The binder lay across a mixed helix-and-strand surface of a DUF7684 domain-containing protein from Burkholderiales. It covered an exposed strand edge, an acidic helix on one side of it, and a helix and loop bearing phenylalanines on the other. All structures and outcomes here were computed, so any change in binding is a prediction rather than a measurement.

Target sequence: MSYSGKIVLFSASGYRPERDDVFLRDLLAARIELFCAVGVDAEKWEDALDWICIGEDELGEYVIVTTAHKDESLAEVVAFAEAFETRVPHSVQVVHR

Starting binder, an 88-residue minibinder: MESNSEAFEKLVEIIEKIVEEAKEKGIKVNTISIKLFNVETGKERTLAMDEAEAIKYLSKFPNISLKKISIEIRGKKLKQKVTIVVLQ

Co-folded model of the target and the binder:
């Protein structure tokens, strides 16, 4: 799966490690620059990816900017992601889970 | 009353001291977590990034207040996450 360097994750059902950690590790492997979580468990999604980046694997030095947006609409978070300055330009990709 | 530049400089000093104290204990601080709380809207954002990016991001806020900053350090083995809460 090809991921943009800017991901906005809209969580409809919440974060479940057994289902979602493979997806989060795929984002780290793709070396994306920005991850923004909105919806159910947004803070848990942000915290989970942040700790995955911190982990003890050989890629533990690469840090994705992770954000959680409490009480914001998807459109507001997409606008935030579009305006966020990254090392290189990226289009925003919305992922629904 | 502190100026915005003076408040930012103090915040950088706090971050640098936390990172150095952890290093003296053999602990690496990988990310700085910033919680932004908008008092008027009640909206809350959490952002986690490395130290250099966190400082760059914080430098963009003209009205940082040090009155309501809380710092939370969470360790996992030899790595830590530092949380800074900034009220806007």
């Amino acid at each position: 799966m090809s991921y943009s360097g800017k991901i906005v994750l809209f969580s409809a059902s919440g974060y479940r490690p057994e289902r979602d950690d493979v997806f989060l590790r795929d984002l780290l492997a793709a070396r994306i620059e920005l991850f923004c979580a909105v919806g159910v468990d947004a803070e848990k999604w942000e915290d989970a990816l942040d700790w995955i980046c911190i982990g003890e694997d050989e890629l533990g030095e690469y840090v994705i900017v992770t954000t959680a947006h409490k009480d914001e609409s998807l459109a507001e978070v997409v606008a935030f992601a579009e305006a966020f300055e990254t090392r290189v330009p990226h289009s925003v990709q919305v992922v629904h889970r | 009353m502190e100026s915005n530049s003076e408040a930012f400089e103090k915040l950088v000093e706090i971050i640098e001291k936390i990172v150095e104290e952890a290093k003296e204990k053999g602990i690496k601080v990988n990310t700085i977590s910033i919680k932004l709380f908008n008092v008027e809207t009640g909206k809350e954002r959490t952002l986690a990034m490395d130290e250099a990016e966190a400082i760059k991001y914080l430098s963009k806020f003209p009205n940082i207040s040090l009155k309501k900053i809380s710092i939370e350090i969470r360790g996992k083995k030899l790595k830590q996450k530092v949380t800074i809460v900034v009220l806007q």

The binder's second strand paired with the target strand, making backbone hydrogen bonds from binder E44, T46 and A48 to target K70, A68 and T66. Its first strand lay near target D50 and I54, and its second helix reached target F84 and E85. Each variant was made from, and compared with, the working design, meaning the best so far. All mutations are in the binder.

## Variant 1: E44K, K60E

E44K with K60E ranked far worse. The variant had no reliable placement on the target. Binder E44 had sat near the like-charged target E43, so lysine might have seemed a relief, but it also lay against target K70. In the second helix, binder K60 had formed a salt bridge with target E85. Each reversal could therefore have put like charges together.

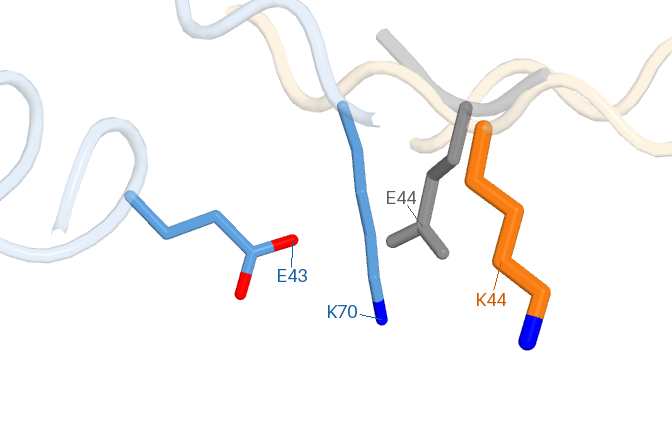
E44K overlaid on the earlier pose near target E43 and K70, with the old side chain gray, the new one orange and target residues blue. Only one of the repeated predictions is pictured each time, with dashes for its possible hydrogen bonds; only those that persist from model to model count as bonds in the text.

## Variant 2: T31S, R45K, K56H, K79R

The predicted effect of T31S, R45K, K56H and K79R was strongly negative. Binder T31 had hydrogen-bonded to target D50 and touched I54 and V63; serine keeps the hydroxyl but lacks the methyl. Binder R45 had lain against target H69 and F80 and paired with E72, K56 had grazed target E85, and loop residue K79 had bonded to the target backbone at I54 and G55. The mutations were fairly conservative, yet the complex was too uncertain to show which mattered.

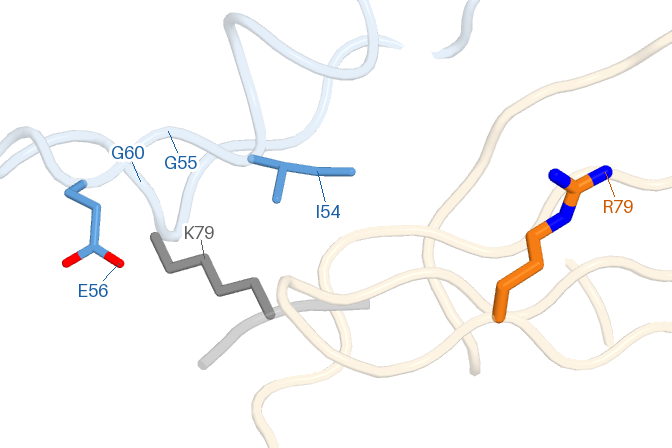
K79R overlaid on the earlier pose, with target I54, G55, E56 and G60.

## Variant 3: K43Y, K79I

With K43Y and K79I, the binder was predicted to bind much more weakly. No dependable pose emerged. Tyrosine could not replace the salt bridge from binder K43, on the pairing strand, to target E76, and isoleucine could not make K79's side-chain hydrogen bonds. Removing positive charge opposite an acidic surface may have contributed.

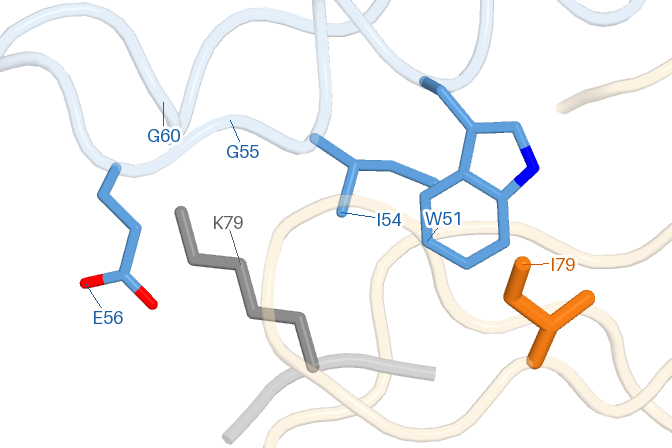
K79I overlaid on the earlier pose, with target W51, I54, G55 and G60.

## Variant 4: E44S, T46M

E44S and T46M together ranked far worse. Both positions made backbone bonds to the target strand, which other side chains could in principle preserve, but the binding mode became uncertain. Serine would offer target K70 less contact, and methionine lacks the beta-branching that suits threonine to a strand. Either might have loosened the pairing.

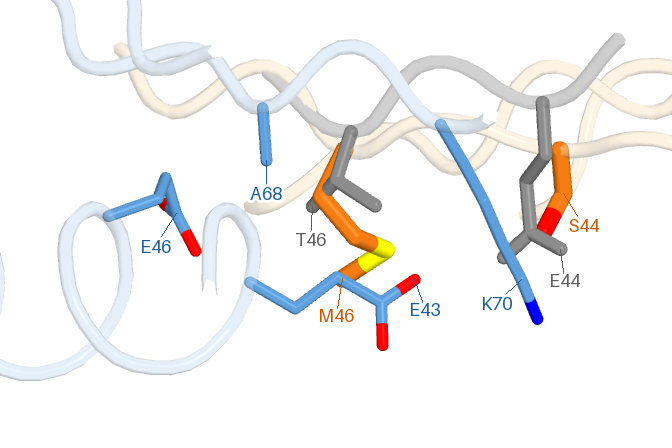
E44S and T46M overlaid on the earlier pose, with target E43, E46, A68 and K70.

## Variant 5: N30D, R45Y

For N30D plus R45Y, the predicted effect was strongly negative. The variant could not be positioned with confidence. Binder N30 had touched target I54 and hydrogen-bonded to the backbone of G60; aspartate cannot donate such a bond and brought negative charge near an acidic loop. Tyrosine at 45 gave up the salt bridge to target E72, though that loss was not tested alone.

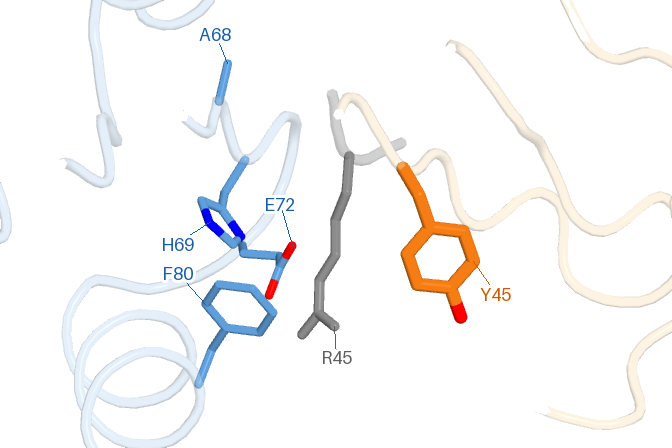
R45Y overlaid on the earlier pose, with target A68, H69, E72 and F80.

## Variant 6: Y57F, K76Q

The variant carrying Y57F and K76Q was predicted to bind far more weakly. Binder Y57, in the second helix, had rested against target F84, and K76, in the third strand, against target W51. Lysine can lay its chain and charge over an aromatic ring, whereas glutamine is shorter and neutral. With no trustworthy complex, that loss could not be separated from removal of the tyrosine hydroxyl.

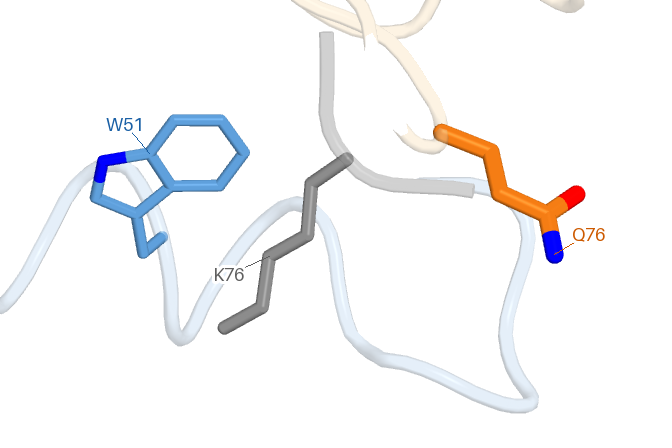
K76Q beside target W51.

## Variant 7: Y57F, K77M

Y57F combined with K77M ranked worse. Binder F57 kept the contact with target F84 and added F80, while position 77 made no lasting target contact as either residue. Elsewhere, binder N30 lost its bond to target G60. The added aromatic contact brought no net benefit.

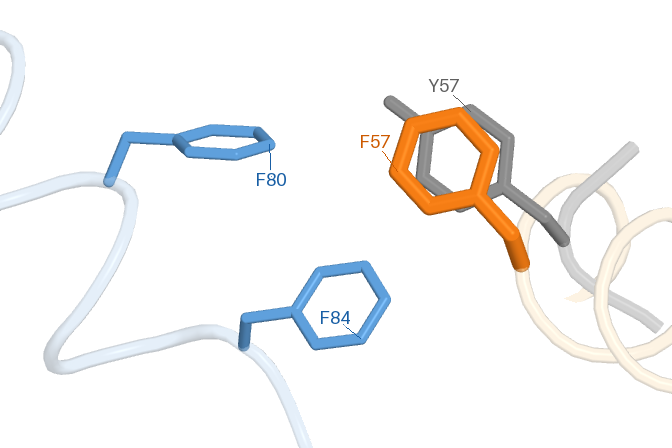
Y57F with target F80 and F84.

## Variant 8: S33R, A48S

S33R and A48S had a positive predicted effect. Binder S33, on the first strand, had made no consistent contact, but arginine reached target E43, E46 and D47 and formed salt bridges with them. Binder S48 kept alanine's backbone bond to target T66 and contact with D50, and added a hydrogen bond to E46.

Both mutations gave the acidic helix polar partners, which probably outweighed the lost contacts of binder N30 with target G60 and binder Y57 with target F84, and the looser fit of binder R45 against target E72. This became the working design.

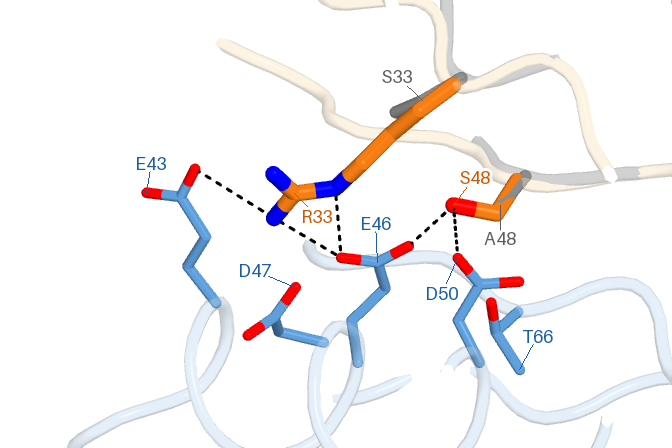
A48S and S33R with target E43, E46, D47, D50 and T66.

## Variant 9: K43E, K79R

Adding K43E and K79R gave a design predicted to bind more weakly. The new binder glutamate lost the salt bridge to target E76 and sat close to both E72 and E76, making repulsion the likely cause. Binder K79 no longer held a stable target contact in the working design, and arginine made none either.

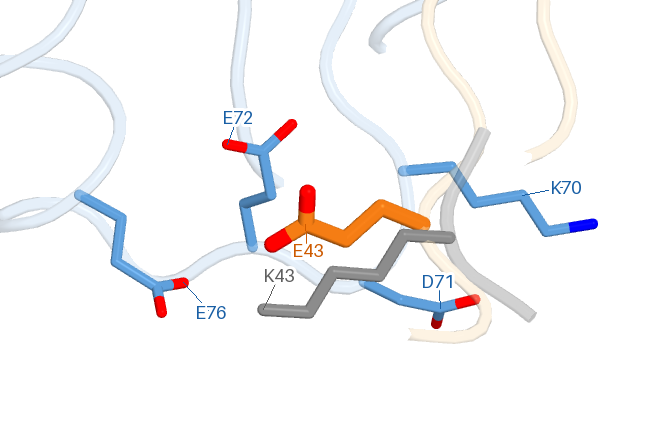
K43E with target K70, D71, E72 and E76.

## Variant 10: L47N, K79R

L47N with K79R ranked worse. Binder position 47, within the pairing strand, touched target T67 before and after, and R79 again found no partner. Binder N30 even regained its bond to target G60, and binder E44 paired with target K70. The contacts did not explain the decline, though a polar amide may suit the space beside T67 less well than leucine.

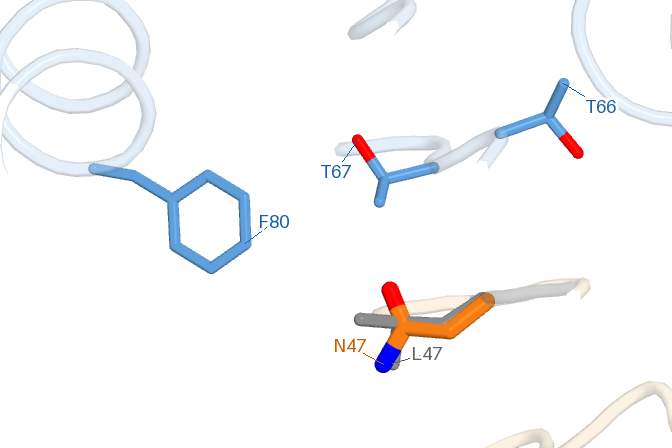
L47N with target T66, T67 and F80.

## Variant 11: R33F, S48Y

The predicted effect of R33F and S48Y was strongly negative. No convincing complex remained. Phenylalanine could not make binder R33's salt bridges with the acidic helix, and tyrosine was probably too large for the place where binder S48 had fitted against target E46 and D50.

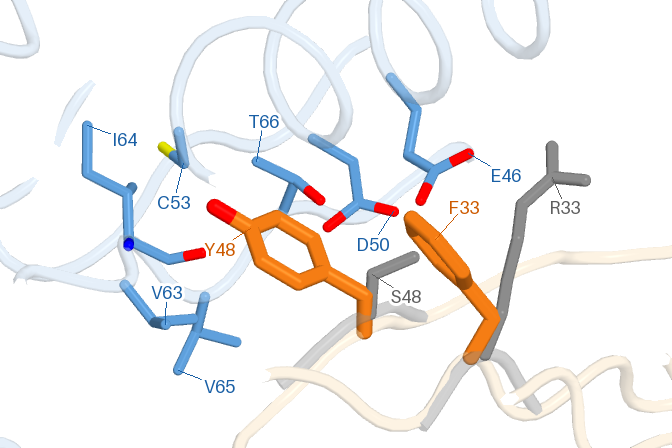
S48Y and R33F overlaid on the earlier pose, with target E46, D50, V65 and T66 among the residues drawn.

## Variant 12: T31D, K35Y, R45I, E53K

T31D, K35Y, R45I and E53K ranked far worse as a group. Their contacts could not be reliably modelled. Aspartate at 31 would face target D50, trading a hydrogen bond for likely repulsion. Binder K35 and R45 had formed salt bridges with target E43 and E72, respectively, while binder E53 had only brushed target V65 and F84. No single mutation could be blamed.

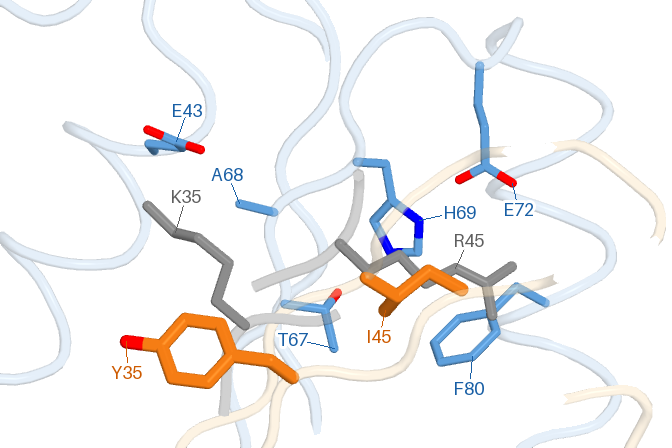
R45I and K35Y with target E43, H69, E72 and F80 among the residues drawn.

## Variant 13: N30L, L47Q

With N30L and L47Q, binding was predicted to be much weaker. Binder L30 kept the contact with target I54 and added G60, and Q47 still met target T67. Binder K56 lost a salt bridge to target E85. These modest shifts hardly accounted for so large a drop, but a polar replacement for L47 had again accompanied a decline.

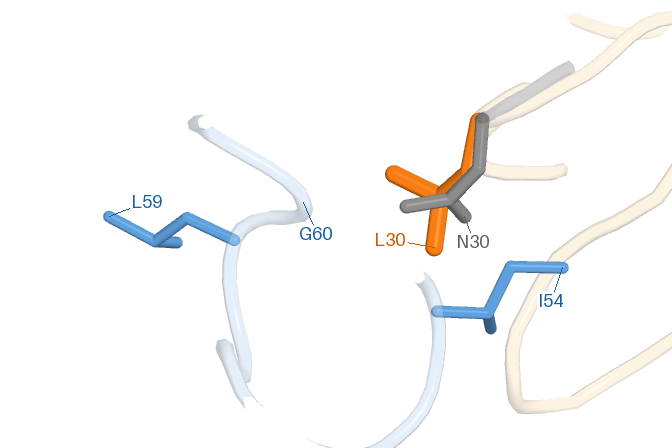
N30L with target I54, L59 and G60.

## Variant 14: L47R, S48E

L47R and S48E produced a strongly negative predicted effect. The binder's position became uncertain. Arginine put a charge where leucine had met target T67, and glutamate replaced a hydrogen-bond donor beside target E46 and D50. Both crowding and repulsion were plausible.

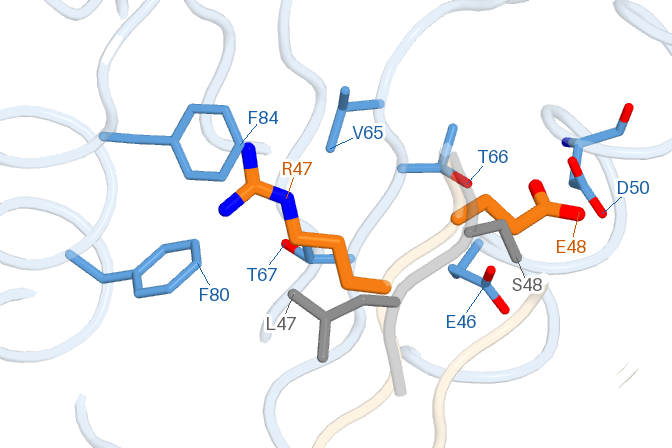
S48E and L47R overlaid on the earlier pose, with target E46, D50, T67 and F80 among the residues drawn.

## Variant 15: N30K, R45V, T46I, K79P

The combination of N30K, R45V, T46I and K79P was predicted to bind more tightly. Binder I46 kept the backbone bond to target A68 and added contact with target E43. V45 gave up arginine's salt bridge to target E72 and contact with F80, only skimming A68, H69 and E72. K30 still touched target I54, and P79 stayed clear of the target. Elsewhere, binder K81 gained contact with target W51, while R33 lay less closely against target D47.

Valine and isoleucine favor strands and may have steadied the pairing edge, though no mutation was isolated. Evidently neither R45 nor K79 was indispensable in this setting. All four mutations entered the working design.

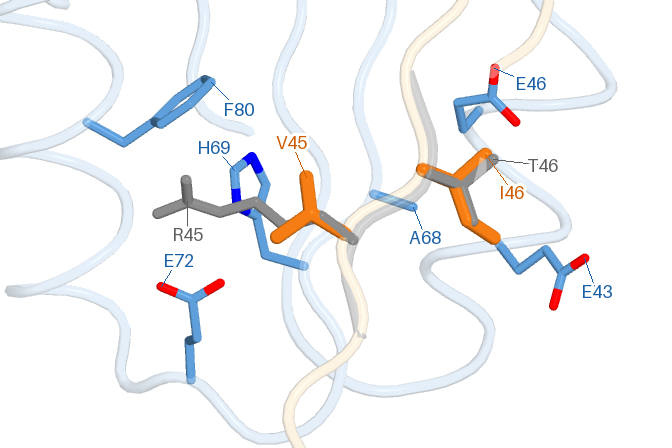
T46I and R45V with target E43, E46, A68, H69, E72 and F80.

## Variant 16: V45P, L47A

V45P with L47A ranked far worse. The prediction did not settle on a credible pose. Proline lacks a backbone NH and tends to distort a strand, here between binder residues bonded to target K70 and A68. Alanine also removed most of the side chain that had met target T67.

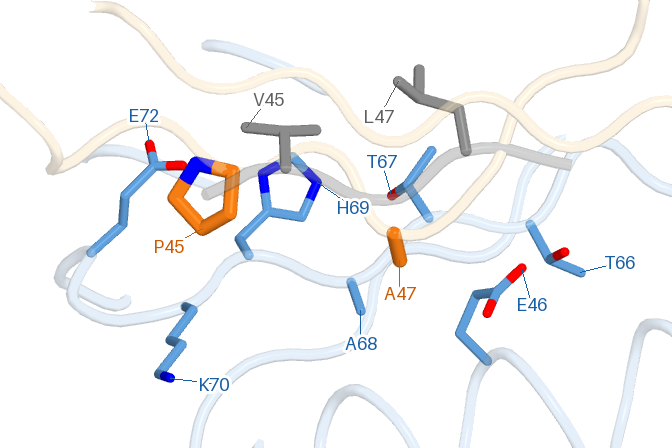
L47A and V45P overlaid on the earlier pose, with the target strand from T66 to K70, plus E46 and E72.

## Variant 17: D50T, L78G

For D50T and L78G, both in binder loops, the predicted effect was positive. Binder D50 had only grazed target V63, whereas threonine settled against it, plausibly because a neutral side chain with a methyl suits valine better than a carboxylate does. Position 78 had no persistent contact either way, but glycine may have eased the loop, and nearby binder K76 gained contact with target I54. Both mutations were kept in the working design.

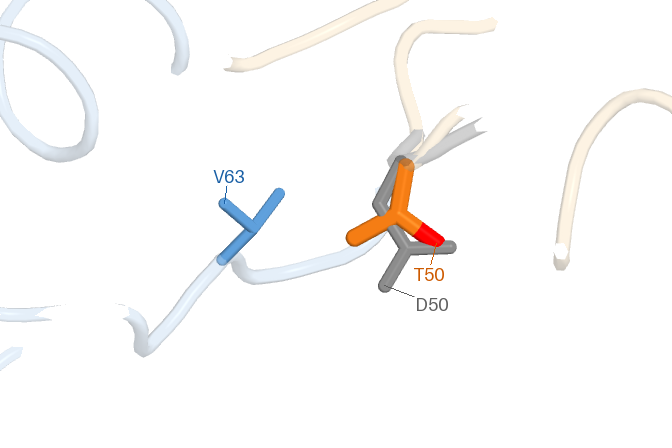
D50T beside target V63.

## Variant 18: Y57F, F61N

Y57F paired with F61N was predicted to bind much more weakly. Binder Y57 was back against target F84 in the working design, and phenylalanine again added F80. However, binder K76 lost target I54 and binder K81 lost target W51. Position 61 made no regular target contact, so any effect of asparagine was probably indirect, perhaps through the binder's own packing.

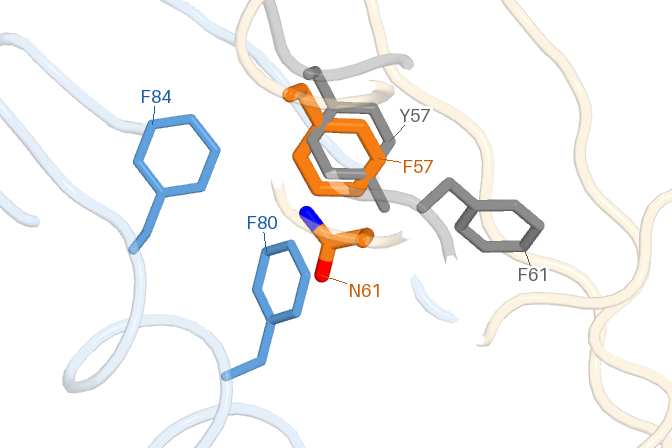
Y57F and F61N with target F80 and F84.

## Variant 19: E51L, Y57F

E51L and Y57F ranked far worse. Binder position 51, in the second helix, stayed off the target, F57 met target F80 and F84, and binder K30 gained a salt bridge to target E61. Nothing in these contacts explained the fall. Every variant containing Y57F had declined, which suggested value in the tyrosine hydroxyl, although the mutation was never tested alone.

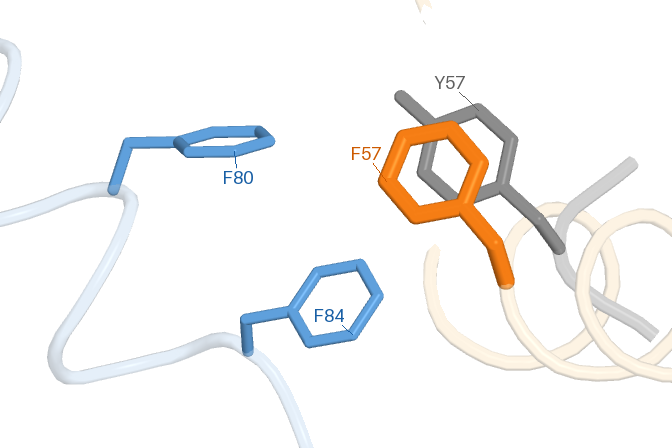
Y57F against target F80 and F84.

## The final design

The best design overall was variant 17, carrying N30K, S33R, R45V, T46I, A48S, D50T, L78G and K79P. It ranked far better than the start, and its interface was predicted with confidence.

Final sequence: MESNSEAFEKLVEIIEKIVEEAKEKGIKVKTIRIKLFNVETGKEVILSMTEAEAIKYLSKFPNISLKKISIEIRGKKGPQKVTIVVLQ

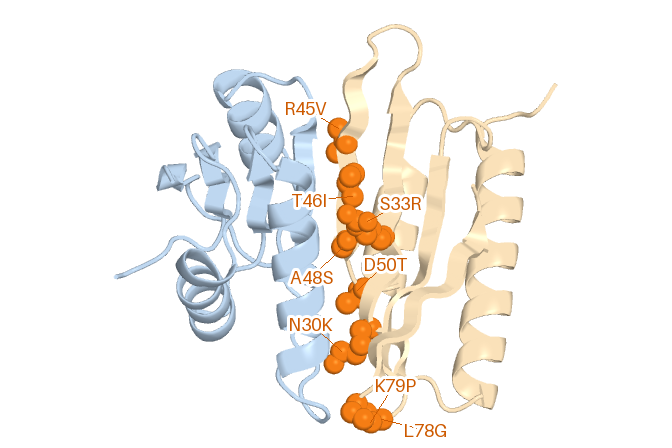
The final complex, with the target pale blue, the binder pale orange and side chains that differ from the start as orange spheres.

## What this target wants

The predictions favor an intact strand pairing, with binder positions 44, 46 and 48 bonded to the backbone of target K70, A68 and T66. Along that strand they favor beta-branched residues at 45 and 46, leucine at 47 against target T67, and a small hydrogen-bond donor at 48 for target E46. Binder M49 and T50 cover target V65 and V63, while T31 offers a hydroxyl to target D50 and nonpolar contact to I54 and V63.

Around this core, the predictions favor positive side chains opposite the target's acids. In the final model, binder R33 met target E43, E46 and D47, K35 met E43, and R74 met D47 and D50. Binder K43 paired with target E76, K56 and K60 with E85, and K28 with E61. Binder K30, K76 and K81 lay over target I54 or W51, and Y57 against target F84.

The predictions disfavor acidic residues at binder positions 31, 43, 48 and 60, aromatic bulk at 33 and 48, proline in the pairing strand, and replacement of E44, L47 or Y57. Because mutations always came in groups, these preferences are inferences, and added contacts alone did not guarantee a better rank.